# Antibody Fv variants against the NTR domain of procollagen C-endopeptidase enhancer 2

The binder covers a surface of the NTR domain of human procollagen C-endopeptidase enhancer 2 where strands, loops and helices meet. The strands supply mostly hydrophobic side chains, while the loops and helices add more of these along with positively charged lysines and arginines.

Target sequence: CQQKCRRTGTLEGNYCSSDFVLAGTVITTITRDGSLHATVSIINIYKEGNLAIQQAGKNMSARLTVVCKQCPLLRRGLNYIIMGQVGEDGRGKIMPNSFIMMFKTKNQKLLDALKNKQC

Starting Fv: VH: EVQLVESGGGLVQPGRSLRLSCTASGFTLSNLQIDWVRQAPGKGLEWVAEILNRWGLIHTEYAESVKGRFTISRDDSKSIVYLQMNSLRTEDTALYYCTRVQEIIEGFQDYDVMDVWGKGTTVTVSS VL: DIQMTQSPSSVSASVGDRVTITCRASQSIFDFLNWYQQKPGKAPKLLIYKASTLQSGVPSRFSGSGSGTDFTLTISSLQPEDFASYFCQQEGFTPYTFGGGTKVEME

A model of the two together, with the target as the first chain:
Amino acid sequence: CQQKCRRTGTLEGNYCSSDFVLAGTVITTITRDGSLHATVSIINIYKEGNLAIQQAGKNMSARLTVVCKQCPLLRRGLNYIIMGQVGEDGRGKIMPNSFIMMFKTKNQKLLDALKNKQC
Amino acid sequence: EVQLVESGGGLVQPGRSLRLSCTASGFTLSNLQIDWVRQAPGKGLEWVAEILNRWGLIHTEYAESVKGRFTISRDDSKSIVYLQMNSLRTEDTALYYCTRVQEIIEGFQDYDVMDVWGKGTTVTVSS
Amino acid sequence: DIQMTQSPSSVSASVGDRVTITCRASQSIFDFLNWYQQKPGKAPKLLIYKASTLQSGVPSRFSGSGSGTDFTLTISSLQPEDFASYFCQQEGFTPYTFGGGTKVEME
Repeated sequence: CQQKCRRTGTLEGNYCSSDFVLAGTVITTITRDGSLHATVSIINIYKEGNLAIQQAGKNMSARLTVVCKQCPLLRRGLNYIIMGQVGEDGRGKIMPNSFIMMFKTKNQKLLDALKNKQC
Repeated sequence: EVQLVESGGGLVQPGRSLRLSCTASGFTLSNLQIDWVRQAPGKGLEWVAEILNRWGLIHTEYAESVKGRFTISRDDSKSIVYLQMNSLRTEDTALYYCTRVQEIIEGFQDYDVMDVWGKGTTVTVSS
Repeated sequence: DIQMTQSPSSVSASVGDRVTITCRASQSIFDFLNWYQQKPGKAPKLLIYKASTLQSGVPSRFSGSGSGTDFTLTISSLQPEDFASYFCQQEGFTPYTFGGGTKVEME
């Protein structure tokens, strides 16, 4: 885990190259073997891919593995827009260069506009 | 020098319309966010509207108090942002500022600041 | 909407005084808080963003602190040019909202 923690590329490029794109609240985190394992309560799904979604009534969640626990650091209780790849087990895989940003209303609306477009 | 200059304010009767202009100079307006913020006489600041062109997408948003009556738009070739104000009410009386919203990116987080403000243009809605 | 409650509404102070202004959000805004200074007849000027980071060119006597719901702006030694109104503003959630302002005036 020697890569720098930063976004690279454009929003559209990252949207198109990622297996999943969602907005969610980080509910739990567990650090194990240098990785962070997070459960995220889903606010909105822009691109589901093969991501395994757990549903309990109206509540939806996903499990994510941040491969390098400090990079990017997902903090419990915070809302994020998250783009990543789906692992063979259906969990989301987040790399140091994955596109992560704090959830803000305007960013959600920009992503809604991309949702039905092109790749 | 980086500047924003508002124009188009005036005295109008309730129910009438005005269009404000915000002219940008010293920087490229494309890919930037411009907001309108108003200040009633002797009062604090109230956000009114935003317009952003990002990744080829136009985003607009309005304060609930003006939604349906005001329309924000932009002409990037002229470096102008407009605020069309319809069905004006006495509570719309204020000094209207346009402001540049600059995004400061720190790692995986982004912070919005209003770093450039115009001098404002006064709108008075009175019978 | 997130309400920003600012106190005090005014403070009388002398040059050299330490002035503290507080701002409380009705729900967590994390660190998405800005502070602006507004002198009479002028547009607001950005002082602090990210709750505690000084904008370029702002004197070091200004400092900000806090996260979540409770925030503070401090002027460590008031100067003549600091008599003005100060506003907090949250920028994490639409609509952006401002505190009611604090007028710092000469005693």

All structures here are predicted, and each verdict on binding is computed from them rather than measured. Numbering runs sequentially along each chain, without an antibody scheme. Each step changes the parent sequence, meaning the best design so far, and a change is carried forward only where stated.

## 1. Light-chain threonine 94 to leucine

Light-chain Thr94, in CDR-L3, rests against target Thr105. Carrying leucine here, the binder is predicted to attach about as firmly as the parent sequence. The variant has no reliable pose, so its contacts cannot explain the result.

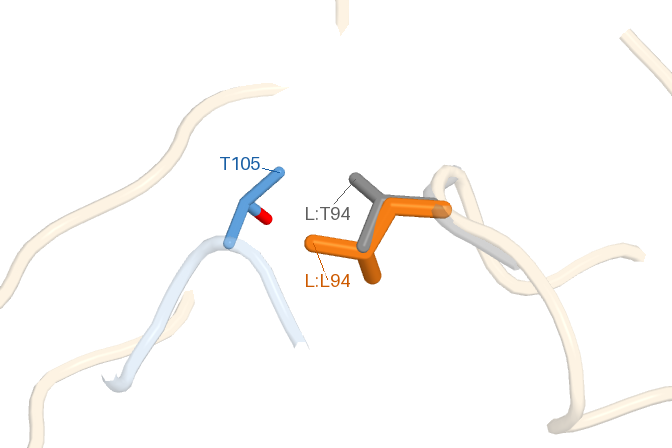
Light-chain threonine 94 to leucine, with the old binder overlaid on the new pose, shows the old side chain in gray, the new in orange and target Thr105 in blue. In every panel, a dashed line is a polar contact in that particular model; a bond that most other predictions lack is treated as absent in the text.

## 2. Light-chain phenylalanine 32 to tyrosine

Light-chain Phe32, in CDR-L1, lies against target Met102 and Lys104. Following the change to tyrosine, predicted affinity decreases. The new pose is uncertain, but the added hydroxyl may be costly to bury against a largely nonpolar patch.

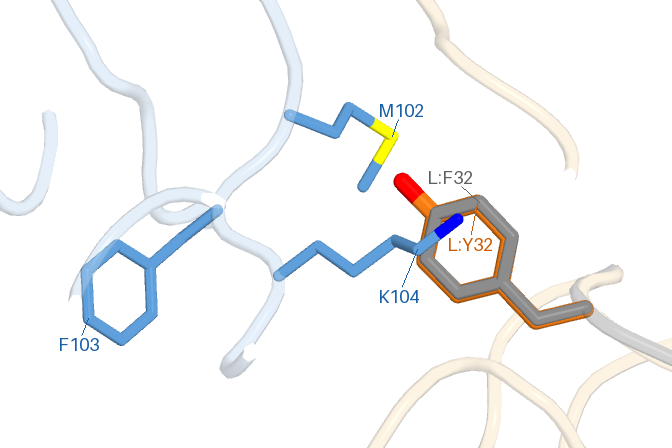
Light-chain phenylalanine 32 to tyrosine is overlaid beside target Met102, Phe103 and Lys104.

## 3. Light-chain threonine 94 to histidine

Light-chain Thr94, which touches target Thr105, becomes histidine. As modelled, this is a non-event for binding. Histidine contacts target Thr105 and Lys106, and its backbone hydrogen bonds to the former. The loss of the salt bridge between heavy-chain Glu61 and target Lys109 may offset these gains.

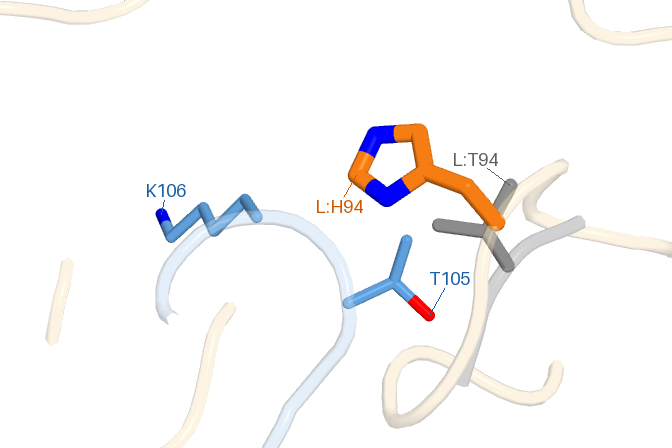
Light-chain threonine 94 to histidine appears with target Thr105 and Lys106.

## 4. Heavy-chain phenylalanine 108 to isoleucine

Heavy-chain Phe108, in CDR-H3, sits among target Cys5, Arg6, Arg7, Pro72 and Ile100. The isoleucine variant is predicted to bind about as tightly as the parent sequence. The pose shifts, setting isoleucine against target Pro72, Tyr80 and Ile100. Neighbouring residues gain and lose hydrogen bonds, apparently in an even trade.

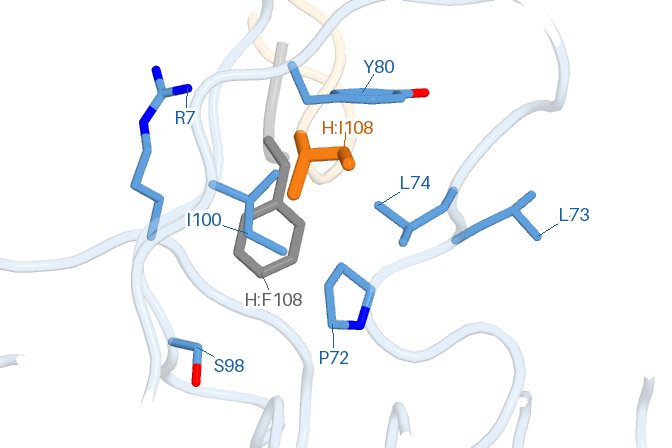
Heavy-chain phenylalanine 108 to isoleucine appears with target Arg7, Pro72, Tyr80 and Ile100.

## 5. Heavy-chain arginine 54 to phenylalanine

Heavy-chain Arg54, in CDR-H2, lies near another positive charge, target Lys106. Carrying phenylalanine, the binder is expected to attach less firmly. No dependable pose shows why, though any relief from repulsion seems to be outweighed by losing a flexible polar side chain.

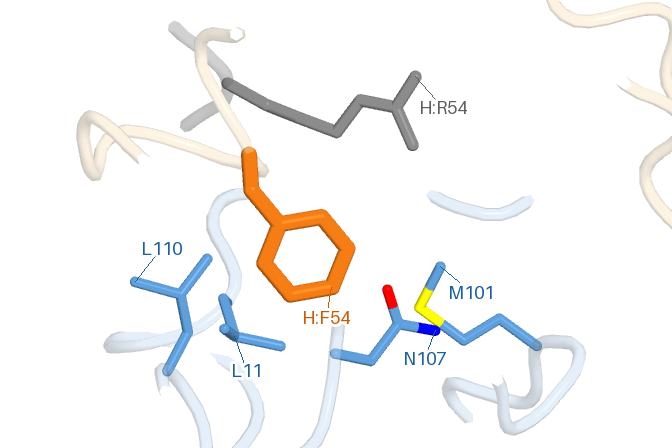
Heavy-chain arginine 54 to phenylalanine is overlaid beside target Leu11, Met101, Asn107 and Leu110.

## 6. Heavy-chain glutamine 109 to methionine

Heavy-chain Gln109, in CDR-H3, leans on target Met102. With methionine in its place, predicted affinity probably decreases. The variant cannot be placed with confidence, so it is only a guess that this position benefits from a polar tip able to hydrogen bond.

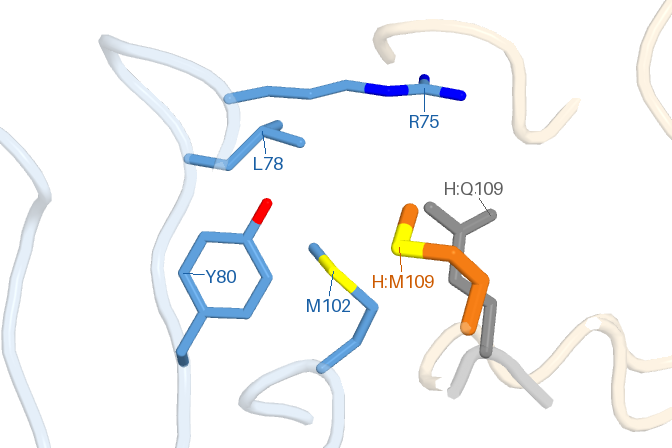
Heavy-chain glutamine 109 to methionine appears with target Arg75, Leu78, Tyr80 and Met102.

## 7. Light-chain glycine 92 to tryptophan

Light-chain Gly92, in CDR-L3, only grazes target Lys104 and Thr105. Tryptophan here makes little difference to computed binding. Its ring reaches target Leu78 and Met102, while light-chain Thr94 leaves target Thr105. The extra packing may just cover the cost of accommodating so much bulk.

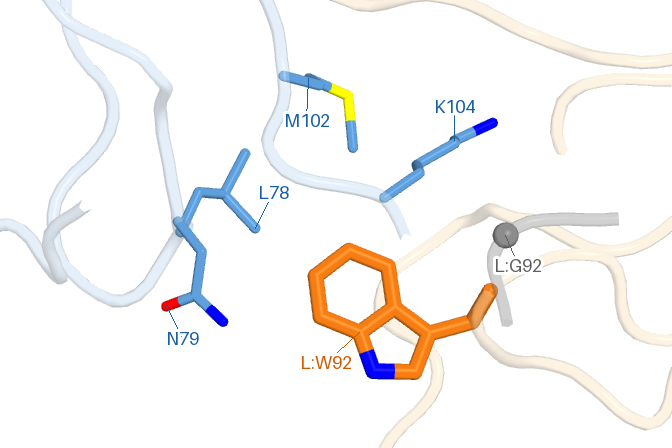
Light-chain glycine 92 to tryptophan appears with target Leu78, Asn79, Met102 and Lys104.

## 8. Heavy-chain leucine 57 to phenylalanine

Heavy-chain Leu57, in CDR-H2, meets target Ala113 and Leu114. The modelled complex with the phenylalanine variant is about as tight as with the parent sequence. In a shifted pose, the ring touches target Leu110, Ala113 and Lys117, seemingly exchanging one set of nonpolar contacts for a comparable one.

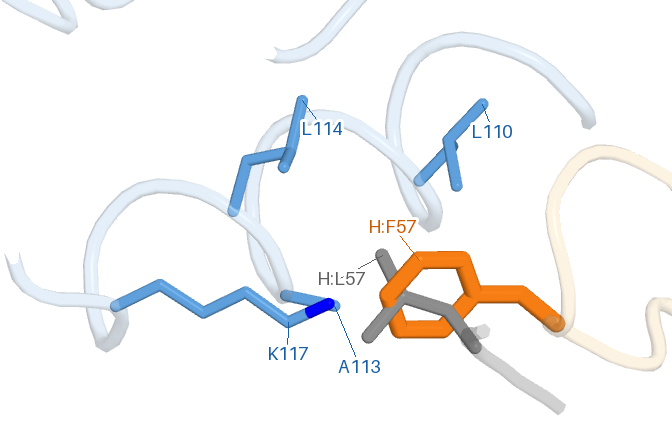
Heavy-chain leucine 57 to phenylalanine appears with target Leu110, Ala113, Leu114 and Lys117.

## 9. Heavy-chain leucine 52 to methionine

Heavy-chain Leu52, in CDR-H2, makes only glancing contact with target Lys106 and Leu110. Carrying methionine, the binder is predicted to attach less firmly. No trustworthy pose emerges, but branched leucine may support the loop better than flexible methionine does.

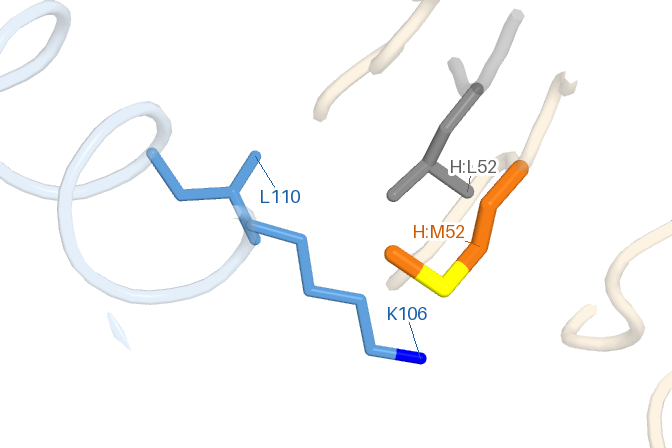
Heavy-chain leucine 52 to methionine appears with target Lys106 and Leu110.

## 10. Heavy-chain phenylalanine 108 to threonine

Heavy-chain Phe108, against target Cys5, Arg6, Arg7, Pro72 and Ile100, becomes threonine. Predicted affinity increases greatly, and the variant becomes the parent sequence.

Threonine keeps contact with target Pro72 and Ile100, hydrogen bonds to the backbone of target Leu73, and pairs its own backbone with that of target Met102. As the pose shifts, heavy-chain Gln109 hydrogen bonds to target Tyr80, and light-chain Asp31 forms a salt bridge with target Arg75. The gain may owe as much to this reseating as to threonine itself.

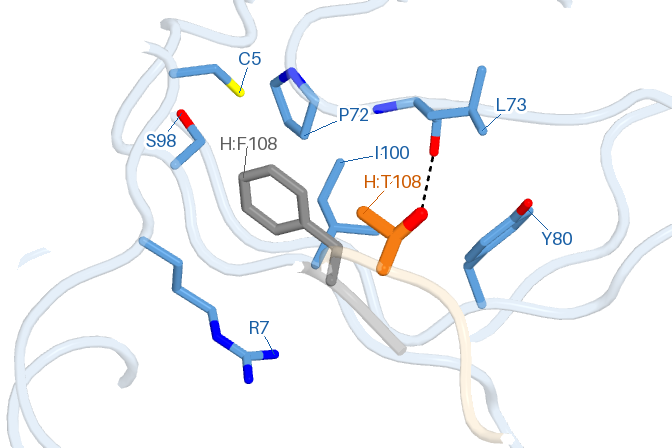
Heavy-chain phenylalanine 108 to threonine appears with target Pro72, Leu73, Tyr80 and Ile100.

## 11. Heavy-chain tryptophan 55 to glutamate

Heavy-chain Trp55, in CDR-H2, rests on target Leu110. As modelled, glutamate here is a gain for binding, and it is carried forward. It touches target Thr10, Leu11 and Leu110 and hydrogen bonds to the backbone of helical Leu11 and Glu12, despite the latter's like charge. An acid may suit this generally basic surface better than a bulky ring, whether or not those particular bonds matter.

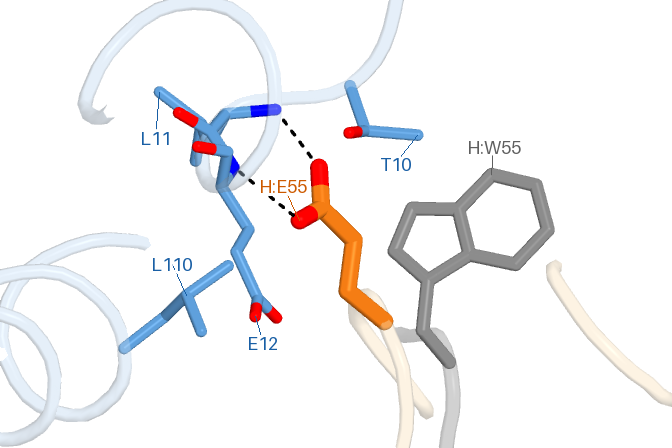
Heavy-chain tryptophan 55 to glutamate is overlaid beside target Thr10, Leu11, Glu12 and Leu110.

## 12. Heavy-chain isoleucine 105 to glutamine

Heavy-chain Ile105, in CDR-H3, lies along target Arg7. The glutamine variant is expected to bind about as tightly as the parent sequence. Glutamine preserves that contact and adds a hydrogen bond to the arginine, which may merely replace bonds to water.

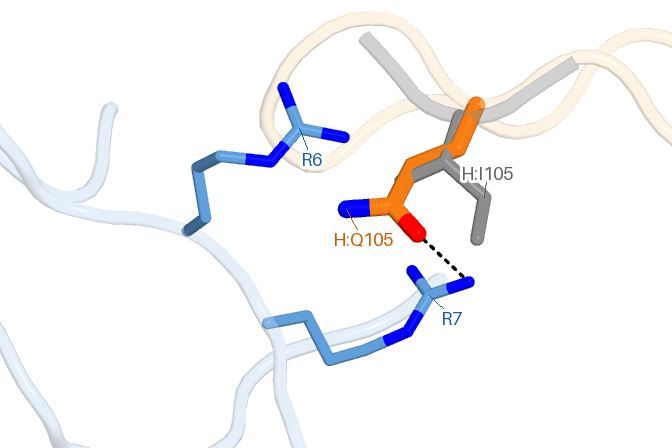
Heavy-chain isoleucine 105 to glutamine appears with target Arg6 and Arg7.

## 13. Heavy-chain glutamate 55 to aspartate

Heavy-chain Glu55 reaches target Thr10, Leu11, Glu12 and Leu110. Following the change to aspartate, predicted affinity is roughly maintained. The shorter acid holds no stable contact with the target. This suggests that negative charge or the absence of tryptophan matters more than glutamate's hydrogen bonds, although contacts gained between CDR-H3 and target Met102 may compensate.

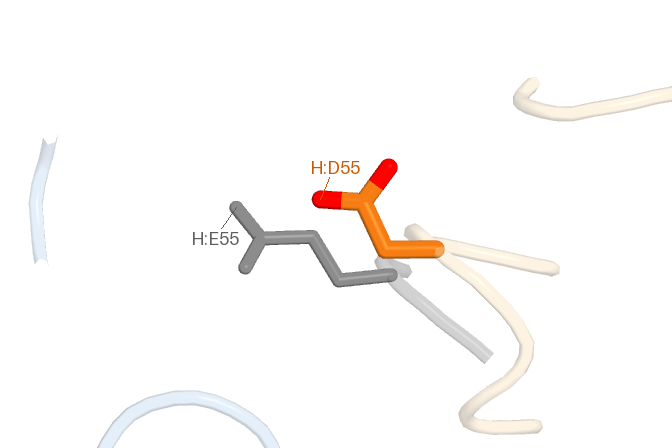
Heavy-chain glutamate 55 to aspartate is overlaid, with no target residue near enough to draw.

## 14. Heavy-chain isoleucine 105 to threonine

Heavy-chain Ile105, against target Arg7, becomes threonine. The change is a loss for computed binding. Threonine scarcely reaches the arginine. Since isoleucine and glutamine both do, reach seems more important here than polarity.

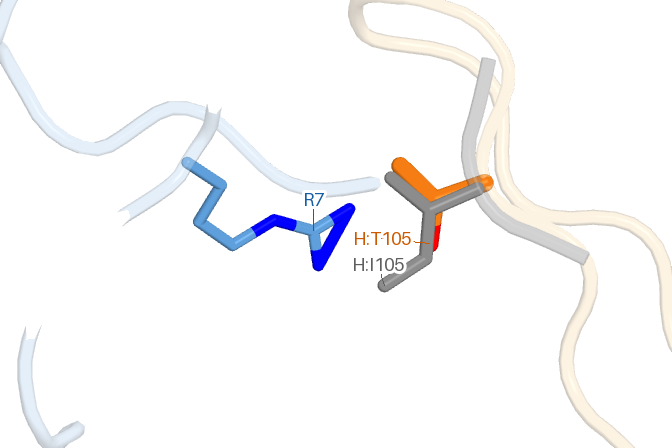
Heavy-chain isoleucine 105 to threonine appears with target Arg7.

## 15. Heavy-chain threonine 108 to leucine

Heavy-chain Thr108 contacts target Pro72, Tyr80 and Ile100 and hydrogen bonds to the backbone of target Leu73. The leucine variant is predicted to bind less tightly than the parent sequence. Leucine extends the packing to target Leu73 and Leu74 but gives up the hydrogen bond, and CDR-H2 contacts rearrange. Its packing apparently does not repay those costs.

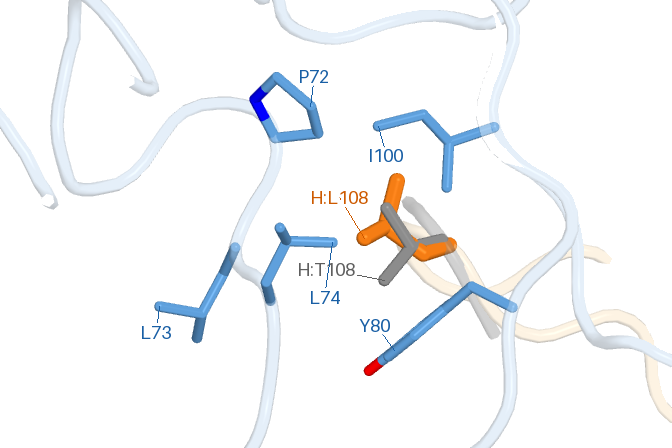
Heavy-chain threonine 108 to leucine appears with target Pro72, Leu73, Leu74, Tyr80 and Ile100.

## 16. Light-chain phenylalanine 30 to serine

Light-chain Phe30, in CDR-L1, covers target Leu78. Carrying serine, the binder is expected to attach less firmly. Serine makes no lasting contact, probably because it is too small and polar to shield this hydrophobic strand residue.

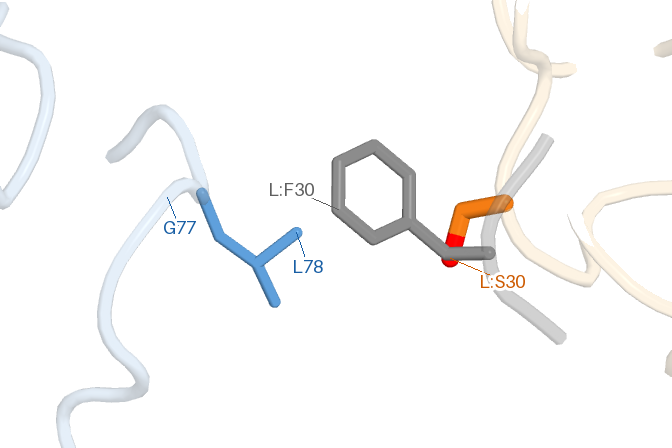
Light-chain phenylalanine 30 to serine appears with target Gly77 and Leu78.

## 17. Heavy-chain threonine 108 to phenylalanine

Heavy-chain Thr108, beside target Pro72, Tyr80 and Ile100 and bonded to the target's Leu73 backbone, returns to phenylalanine. Predicted affinity increases, and this variant becomes the parent sequence.

The ring settles against target Leu73 and Ile100, contacts that do not alone explain the reversal of step 10. The only sequence difference between the two comparisons is heavy-chain Glu55 in place of tryptophan, which may allow a pose that suits the ring better.

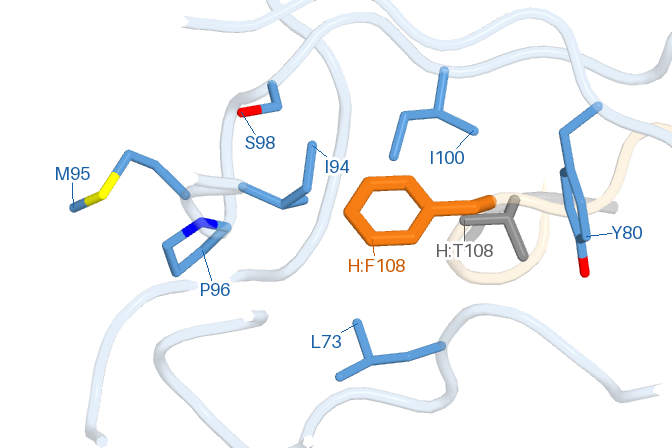
Heavy-chain threonine 108 to phenylalanine appears with target Leu73, Tyr80, Pro96 and Ile100.

## 18. Heavy-chain phenylalanine 108 to glycine

Heavy-chain Phe108, against target Leu73 and Ile100, becomes glycine. The modelled complex is less tight than with the parent sequence. Glycine only brushes target Pro72 and Ile100. Its neighbours gain hydrogen bonds to the backbone of target Leu73, but these seem unable to replace the ring's packing.

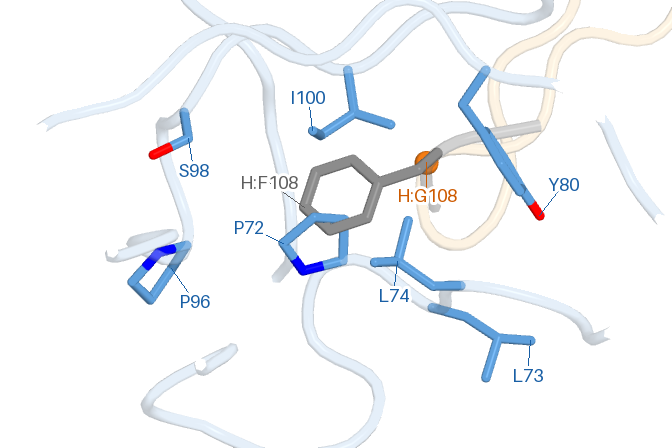
Heavy-chain phenylalanine 108 to glycine appears with target Pro72, Leu73, Tyr80 and Ile100.

## 19. Heavy-chain glutamine 109 to aspartate

Heavy-chain Gln109 touches target Arg75, Leu78, Tyr80 and Met102, hydrogen bonding to the tyrosine. As predicted, aspartate here is a slight gain for binding, and it is kept. It retains the hydrogen bond and adds a salt bridge with target Arg75. The charge pairing probably just outweighs the lost packing.

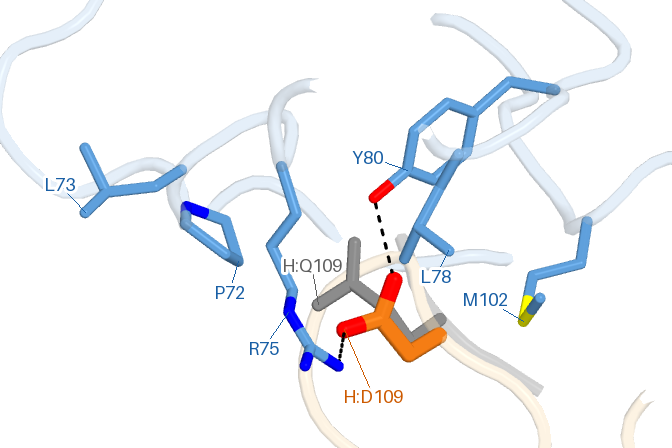
Heavy-chain glutamine 109 to aspartate appears with target Arg75, Leu78, Tyr80 and Met102.

## The resulting design

The step 19 variant is the best overall and is predicted to bind far better than the starting Fv. It differs only by heavy-chain tryptophan 55 to glutamate and heavy-chain glutamine 109 to aspartate.

Final Fv: VH: EVQLVESGGGLVQPGRSLRLSCTASGFTLSNLQIDWVRQAPGKGLEWVAEILNREGLIHTEYAESVKGRFTISRDDSKSIVYLQMNSLRTEDTALYYCTRVQEIIEGFDDYDVMDVWGKGTTVTVSS VL: DIQMTQSPSSVSASVGDRVTITCRASQSIFDFLNWYQQKPGKAPKLLIYKASTLQSGVPSRFSGSGSGTDFTLTISSLQPEDFASYFCQQEGFTPYTFGGGTKVEME

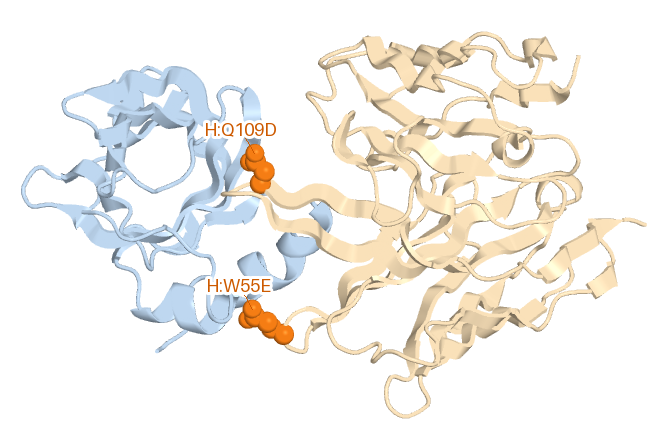
The whole final complex shows the target in pale blue, the binder in pale orange and the side chains that differ from the start as orange spheres.

## What the target wants from a binder

The predictions favor acidic side chains facing the target's positive charges. In the final model, heavy-chain Asp109 and light-chain Asp31 pair with target Arg75, heavy-chain Asp110 with target Arg7, heavy-chain Asp112 with target Lys104 and Lys106, and light-chain Glu91 with target Lys104. Of these, only heavy-chain Asp109 is tested directly. Heavy-chain position 55 also favors an acid, of either length.

They also favor aromatic cover for the hydrophobic patches. Heavy-chain Phe108 sits among target Pro72, Leu73, Leu74, Tyr80 and Ile100, while light-chain Phe30 and Phe32 together cover target Leu78 and Met102. The choice at heavy-chain 108 depends on context: phenylalanine leads alongside heavy-chain Glu55, and threonine alongside heavy-chain Trp55. Heavy-chain 105 does best with enough length to reach target Arg7.

The predictions argue against glycine or leucine at heavy-chain 108, threonine at heavy-chain 105, serine at light-chain 30 and tyrosine at light-chain 32. The same goes for phenylalanine at heavy-chain 54, methionine at heavy-chain 52 and probably methionine at heavy-chain 109. Extra bulk at light-chain 92 or 94 or heavy-chain 57 is tolerated, but brings no predicted benefit.